How can a small protein grip a surface rich in methionine and leucine? These greasy side chains offer little for a hydrogen bond to hold, while the polar groups around them need new partners if they are stripped of water. That is the problem posed by this site on the formylmethanofuran dehydrogenase subunit E domain-containing protein from an unclassified Nitratiruptor.

Target sequence: MEYPKFFDQVESITMYDPLSDFLGAFENGLVDIHYKDIALFAGHSCPTVAGCYLMAKIGLQKLFPDTLPRRGEIEVHVSGARDEGVNGVIGNTLAYICGVNDESGFKGIGPKFDRSNKLFFSKGFSSQVRLKRIDTQKHIDLSYDPSIVPPHPQMKELMQTVLMGKGGIEERKKFQTLWQERVAKILLNKELWSQLVQIH

Starting minibinder, 78 residues long: GQEGVDEAKTKLFNLLWDYWPASAYDGEAIVKQAVEIVNEYKREAKPTDEELQEVVDFFDYAYAFMFQTGTDLAKYLN

Predicted complex (target, then binder):
Amino acid sequence: MEYPKFFDQVESITMYDPLSDFLGAFENGLVDIHYKDIALFAGHSCPTVAGCYLMAKIGLQKLFPDTLPRRGEIEVHVSGARDEGVNGVIGNTLAYICGVNDESGFKGIGPKFDRSNKLFFSKGFSSQVRLKRIDTQKHIDLSYDPSIVPPHPQMKELMQTVLMGKGGIEERKKFQTLWQERVAKILLNKELWSQLVQIH
Amino acid sequence: GQEGVDEAKTKLFNLLWDYWPASAYDGEAIVKQAVEIVNEYKREAKPTDEELQEVVDFFDYAYAFMFQTGTDLAKYLN
């Protein structure tokens, strides 16, 4: 599987996964989630998926300052409706990272390792996303603003050309290149992260 | 003709671009404006059924790409 080289420059998110530990899937339950894994899950690499990485990386560090984040023991709350805008992508991608799901998730083994009923939409709070620890009930509220890194000036024309089925391989390649360049800027310019992701 | 189809597609793309990438503030508002654009196209260009369908399909396709969720513009036209 080949992907843009900058994916490998993105720091992983290291978590402890108690279910994986119990079933012997990953050594000592240590899981490293890389941006390439997140993009593979989402099926695309875009400013929204990059934002999910940022919110998880920033949010989980603050929510678990002294320990590894506990995968499967985090609730993901999205303020807006699941079928509006990019809310579904945000919720599902953050749920993947955090190892949780809606009612369709793994029901656990006895009283432990339940991944279900931990992804919520339409919660109506003022920020965009809330990550909540189940063990302490503490939470962190986050909002993501991709406009801090605007699209390349040529992107409007290129996107229109591609979507209308016009242009050739060169225009499609330029579109792809500029699309991923914006994603790279979001993921790699850490000096911009406090503007891209607002903590409330 | 094709020029009319392309003009209608352009108006629909510009509508979607104005809401992207920041957010779809109100999906109902986007669809309402798209209906207005299509109704104007029907009135002024008097498209064939195939030309109209091409414009409607373009909107649904572009919407799905840009907002990562589906829509069915045809339901709101009739």

Every structure and outcome here is a prediction, and none rests on a measurement. Each mutant is made by changing the binder's best design so far and is then compared with it.

Binder Phe65, in helix 3, lies against target Met159, Leu163, Phe175 and Trp179. Is Phe65Met harmful or helpful to the complex?

Result: Neither; it is predicted to be roughly neutral, and Phe65 stays. Methionine keeps only target Leu163 and Phe175, but binder Pro21 gains target Pro151 and Arg182, and binder Ala62 reaches Leu163. These gains may offset the loss.

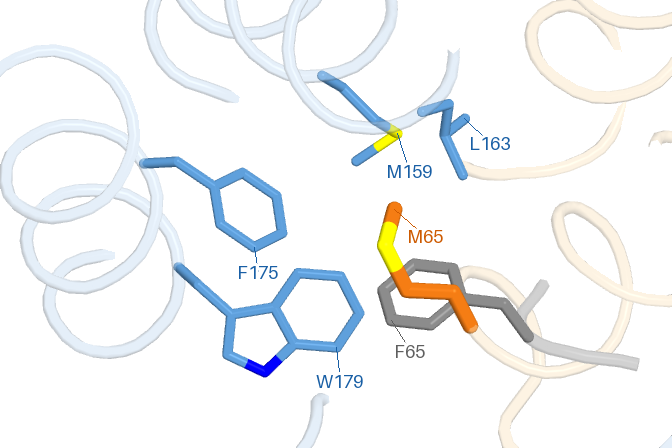
Phe65Met, with the old side chain in gray, the new one in orange, and target Met159, Leu163, Phe175 and Trp179 in blue. Each close-up shows one of several predicted models, with close polar atoms joined by dashes; the description keeps to bonds found in a majority of the models.

In helix 1, binder Trp20 rests on target Met159 and Trp179. Does Trp20Ala improve affinity?

Result: No, predicted affinity drops, and Trp20 stays. Alanine makes no lasting contact, so it probably leaves bare the nonpolar surface that the indole covers.

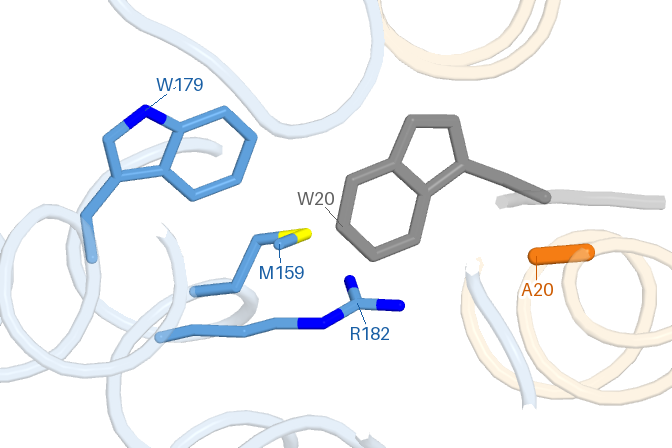
Trp20Ala beside target Met159, Trp179 and Arg182.

Binder Phe58, in helix 3, touches target Leu163 and Met164, next to the four residues under binder Phe65. Where does the mutant with Phe58Leu and Phe65Leu stand relative to the best design so far?

Result: Behind it in predicted binding, so both rings stay. Leu65 keeps all four partners, but Leu58 loses target Met164 and binder Tyr61 leaves target Leu163. A new hydrogen bond from binder Gln68 to target His44 apparently cannot compensate. Neither substitution can be blamed alone.

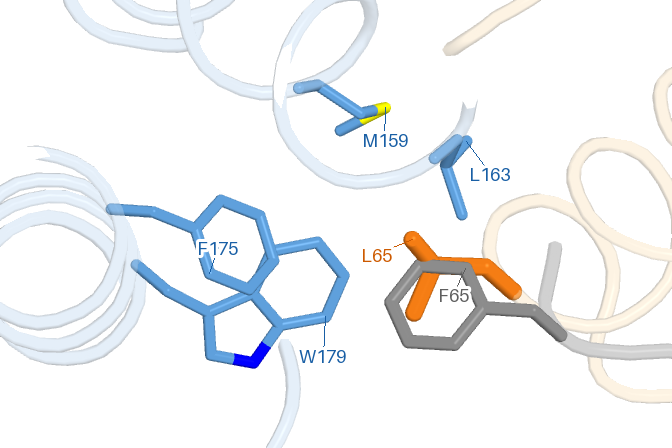
Phe65Leu among target Met159, Leu163, Phe175 and Trp179.

Binder Trp17, in helix 1, spans target Pro151, Met155, Lys156 and Met159. Does Trp17Tyr make this a weaker binder?

Result: No, a stronger one by prediction, and Trp17Tyr is carried forward. Tyrosine gives up Pro151 but keeps the other three and hydrogen-bonds to the Lys156 backbone. Binder Trp20 gains target Met155, while binder Pro21 meets Pro151 and bonds through its backbone to target Arg182. The smaller ring may let its neighbors settle while its hydroxyl adds a polar anchor.

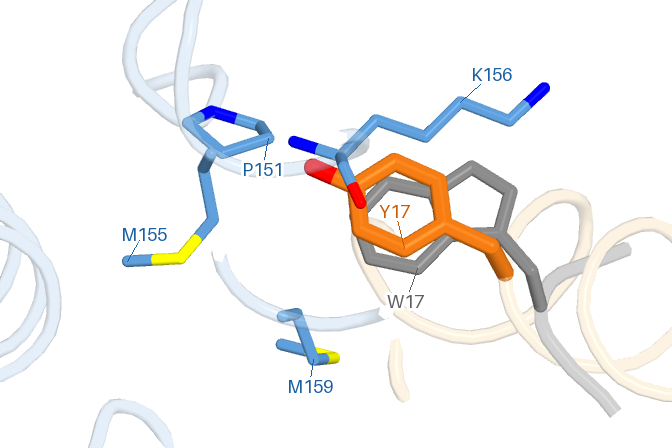
Trp17Tyr with target Pro151, Met155, Lys156 and Met159.

Phe58Thr puts a small polar side chain where the binder's ring meets target Leu163 and Met164. Where does this mutant land relative to the best design so far?

Result: Below it in the predictions, and Phe58 stays. Threonine finds no steady partner, and binder Asp6 stops packing against target Met164. The new side chain is probably too short to cover this greasy patch.

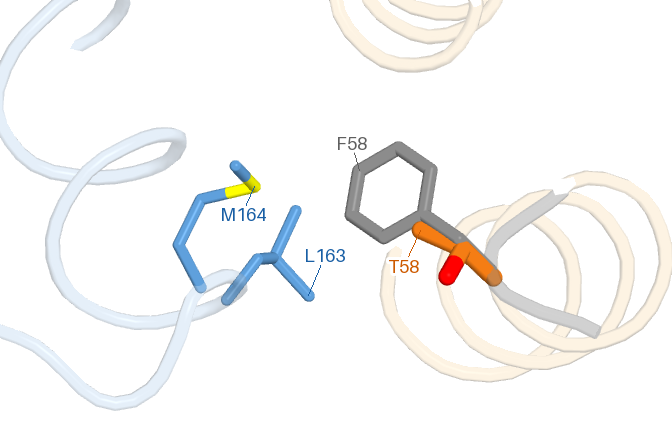
Phe58Thr next to target Leu163 and Met164.

Binder Gln68 sits in a loop, against target His44. What is your verdict on Gln68Asp: a help, a hindrance, or neither?

Result: Neither, as modelled, so Gln68 stays. Aspartate only grazes target Gly85, Val86 and Val89, which suggests that the His44 contact contributes little.

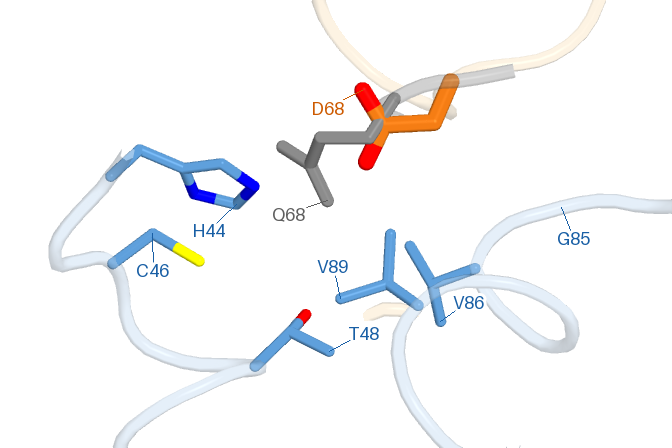
Gln68Asp near target His44, Gly85, Val86 and Val89.

Binder Tyr17 lies on target Met155, Lys156 and Met159 and bonds to the Lys156 backbone. Is Tyr17Phe, which removes only the hydroxyl, harmful or helpful?

Result: Harmful, the prediction says, and Tyr17 stays. Phenylalanine touches the same three residues but cannot make the hydrogen bond. Contacts also shift around binder Asp6, Pro21 and Tyr25, yet the missing bond is the simplest explanation.

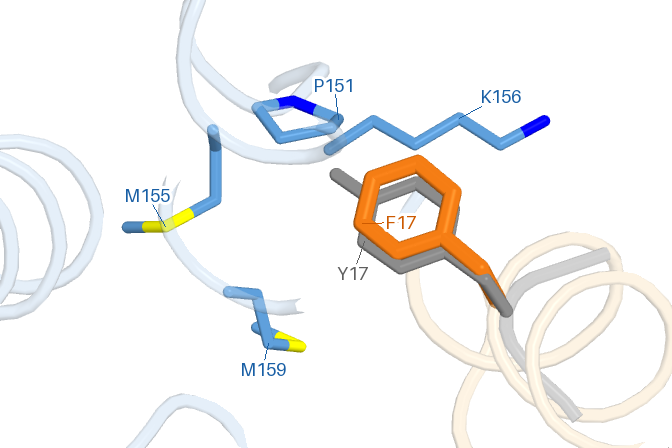
Tyr17Phe against target Pro151, Met155, Lys156 and Met159.

Earlier in helix 1, binder Thr10 hydrogen-bonds to target Gln160. Can you tell whether Thr10Tyr improves affinity?

Result: No, computed affinity falls, and Thr10 stays. Tyrosine leans on Gln160 without bonding to it, perhaps because its hydroxyl sits too far out for so close a partner.

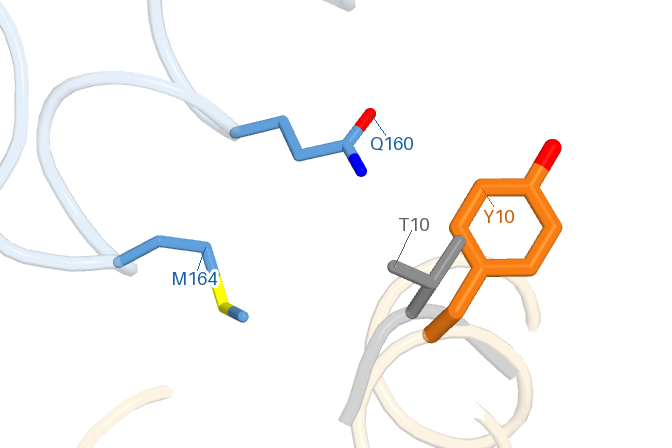
Thr10Tyr beside target Gln160 and Met164.

Tyr17Thr keeps a hydroxyl but removes the binder ring that covers target Met155, Lys156 and Met159. Where does this mutant stand against the best design so far?

Result: Far behind in predicted binding, so Tyr17 stays. Threonine touches and hydrogen-bonds to Lys156 but misses both methionines. Binder Thr10, Phe13 and Trp20 lose target Gln160, Leu163 and Trp179 respectively, though binder Gln68 gains a bond to target Thr48. A hydrogen bond apparently cannot replace the ring's packing.

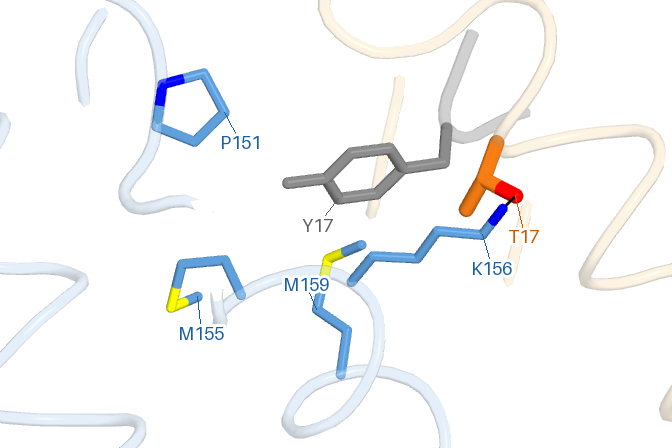
Tyr17Thr with target Pro151, Met155, Lys156 and Met159.

In helix 1, binder Phe13 contacts target Lys156, Met159, Gln160 and Leu163, while binder Pro21 touches target Pro151 and bonds through its backbone to target Ser147 and Arg182. Do Phe13Leu and Pro21Ala together weaken binding?

Result: No, predicted binding is about the same, and the pair is not adopted. Leu13 keeps only Gln160, and Ala21 only Pro151. New contacts may compensate: target Lys156 meets binder Asn14 and forms a salt bridge with binder Asp18, and binder Ser23 bonds to the target's Ser147 backbone.

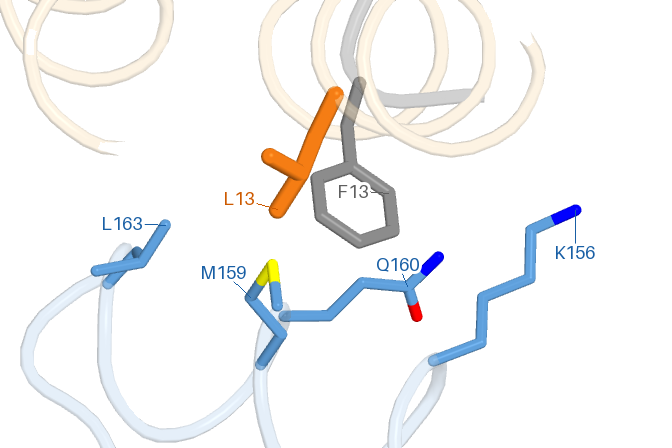
Phe13Leu among target Lys156, Met159, Gln160 and Leu163.

Gln68Glu adds a negative charge, at unchanged length, to the binder loop residue touching target His44. Where does this mutant land?

Result: On par with the best design so far, by prediction, and Gln68 stays. Glutamate bonds to target Thr48 and touches target Val86 and Val89. Binder Tyr25 gains target Glu84, while binder Trp20 loses target Met155. The cost of taking water from a charge may cancel the gains.

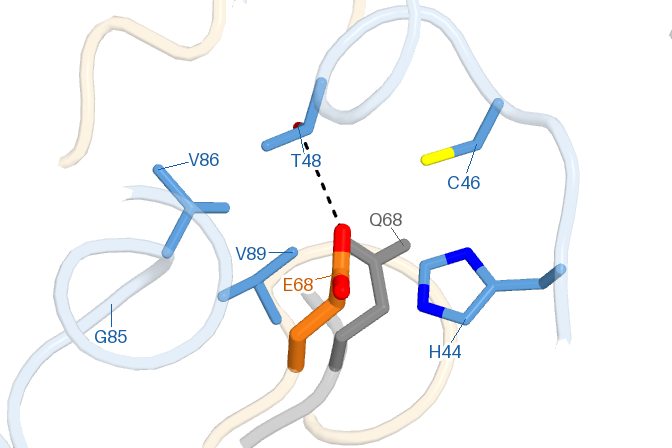
Gln68Glu near target His44, Thr48, Val86 and Val89.

Binder Met66, in helix 3, now touches only target Met159. Would you call Met66Gln a help, a hindrance, or neither?

Result: A large hindrance to predicted binding, and Met66 stays. Glutamine is similar in size but makes no stable contact, and its amide probably suits this oily spot poorly. One lost contact does not fully explain so large a drop.

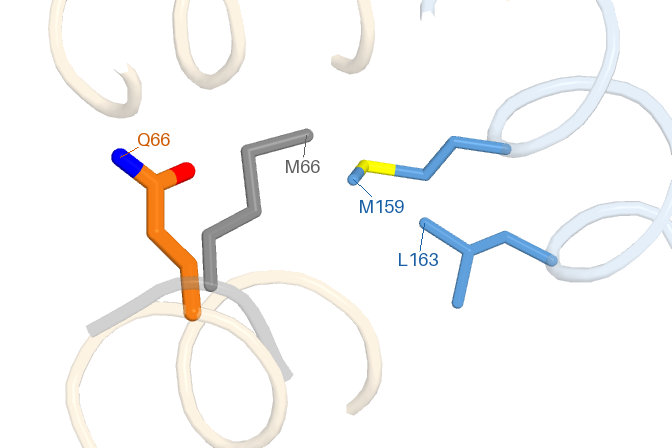
Met66Gln beside target Met159 and Leu163.

Binder Pro21 rests on target Pro151, its backbone bonded to target Ser147 and Arg182. Is Pro21Ala on its own harmful or helpful?

Result: Helpful, as modelled, and Pro21Ala is carried forward. Alanine keeps Pro151 but loses both bonds, and binder Trp20 leaves target Met155. In exchange, binder Asp18 forms a salt bridge with target Lys156 and binder Gln68 reaches target Val89. Removing proline's rigid ring may let the helix end settle more favorably. In hindsight, Phe13Leu probably cancels this benefit in the double mutant.

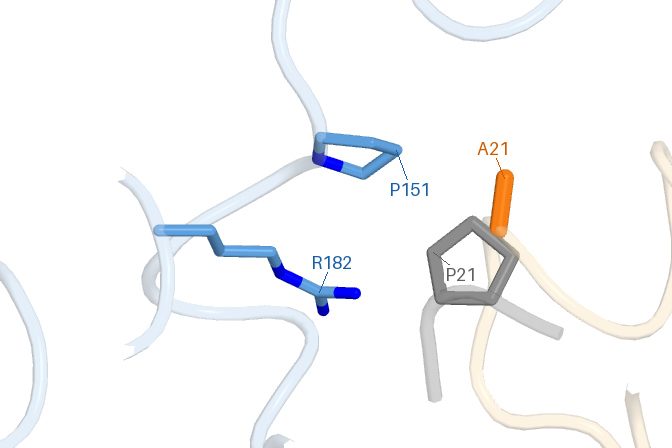
Pro21Ala with target Pro151 and Arg182.

Binder Tyr61, in helix 3, touches target Leu163. Binder Thr69, in a loop, touches target Gly85 and bonds to the backbone of target Asp83. Do Tyr61Phe and Thr69Ser together improve affinity?

Result: Yes, predicted affinity improves, and both are carried forward. Phe61 keeps Leu163, Ser69 moves its bond to the Gly85 backbone, and binder Phe67 gains a backbone-to-backbone bond with target Val86. A closer fit along this target loop is plausible, but neither substitution can take the credit alone.

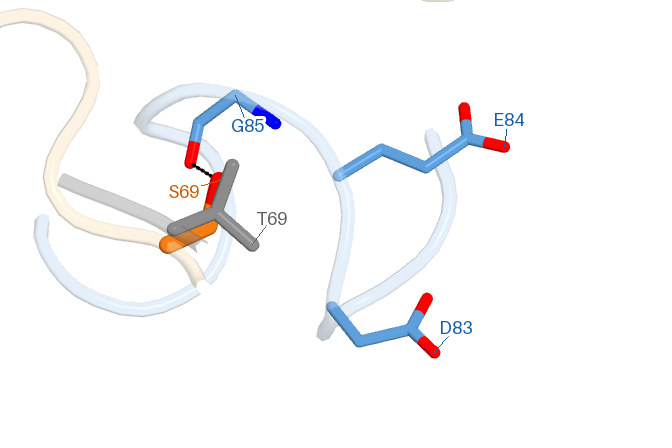
Thr69Ser alongside target Asp83, Glu84 and Gly85.

Binder Tyr17 still covers target Met155, Lys156 and Met159, and binder Gln68 now lies on target Val86 and Val89. Where does the mutant with Tyr17Thr and Gln68Leu stand?

Result: Far behind the best design so far in predicted binding, and neither is kept. Thr17 merely touches Lys156, while Leu68 moves to target His44, Cys46 and Trp179. Binder Asp18, Ala21 and Ser23 all lose contacts. Given its effect alone, Tyr17Thr is the likely cause, leaving the effect of Gln68Leu unknown.

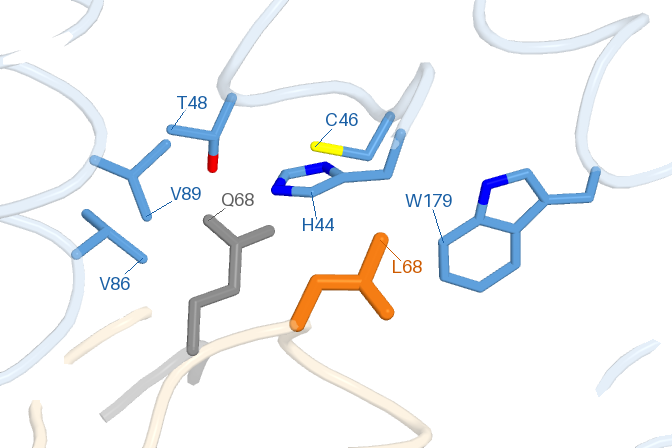
Gln68Leu among target His44, Cys46, Val86, Val89 and Trp179.

Binder Phe61 sits on target Leu163, and binder Ser69 bonds to the backbone of target Gly85. Do Phe61Leu and Ser69Thr make a weaker binder?

Result: No, computed binding is essentially unchanged, and Phe61 and Ser69 stay. Leu61 holds Leu163, Thr69 returns its bond to target Asp83, and binder Gln68 gains target Thr48. Both positions seem tolerant, although opposing effects could be hidden in the pair.

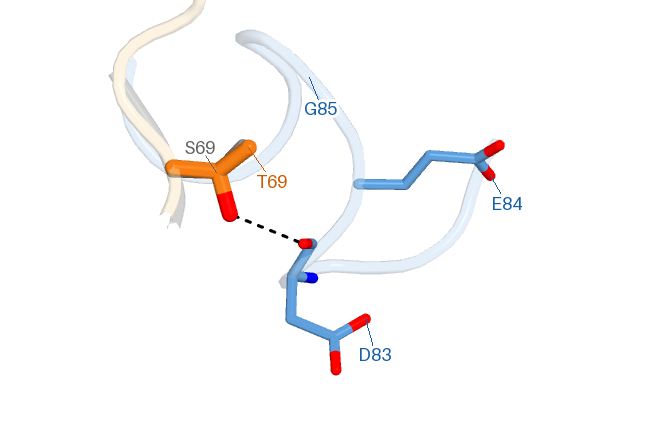
Ser69Thr alongside target Asp83, Glu84 and Gly85.

Binder Phe13 lies between polar Lys156 and Gln160 and nonpolar Met159 and Leu163 of the target. Where does Phe13Arg land relative to the best design so far?

Result: Far below it in the predictions, and Phe13 stays. Arginine forms a salt bridge with target Glu157 and hydrogen-bonds to Gln160 and the Lys156 backbone, but abandons Met159 and Leu163. Among other shifts, binder Tyr17 loses its own bond to that backbone. The new polar contacts probably cannot repay the lost packing and anchor.

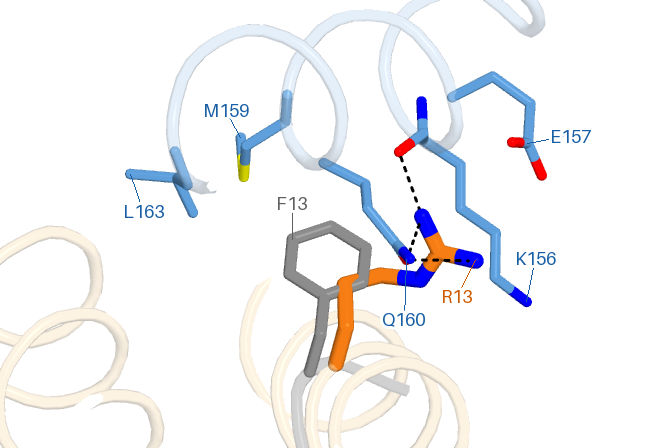
Phe13Arg with target Lys156, Glu157, Met159, Gln160 and Leu163.

The best design overall carries Trp17Tyr, Pro21Ala, Tyr61Phe and Thr69Ser. It is predicted to bind far better than the starting design, and its interface is modelled with confidence.

Final sequence: GQEGVDEAKTKLFNLLYDYWAASAYDGEAIVKQAVEIVNEYKREAKPTDEELQEVVDFFDFAYAFMFQSGTDLAKYLN

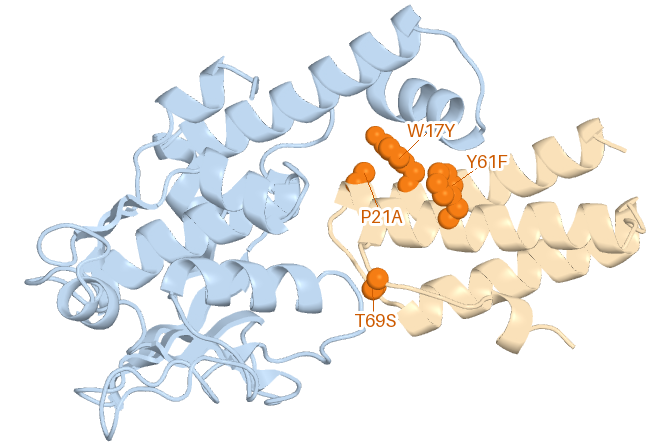
The final complex, with the target in pale blue, the binder in pale orange and the side chains that differ from the start as orange spheres.

The predictions favor a binder that covers target Met159, Leu163, Met164 and Trp179 with large nonpolar side chains: on this scaffold, aromatic rings at 13, 20 and 58 and methionine at 66. At binder position 17 they favor tyrosine, which both packs against the target's methionines and bonds to its Lys156 backbone. At 21 they prefer alanine to proline.

Other binder positions appear more forgiving. Position 65 accepts phenylalanine or methionine, and 68 accepts glutamine or either acid. Phenylalanine at 61 with serine at 69 is favored, with leucine and threonine doing about as well. What the predictions discourage is a bulky ring in place of binder Thr10, loss of the Tyr17 hydroxyl, and above all small or polar replacements in the nonpolar center of the interface, even when they bring new hydrogen bonds or a salt bridge.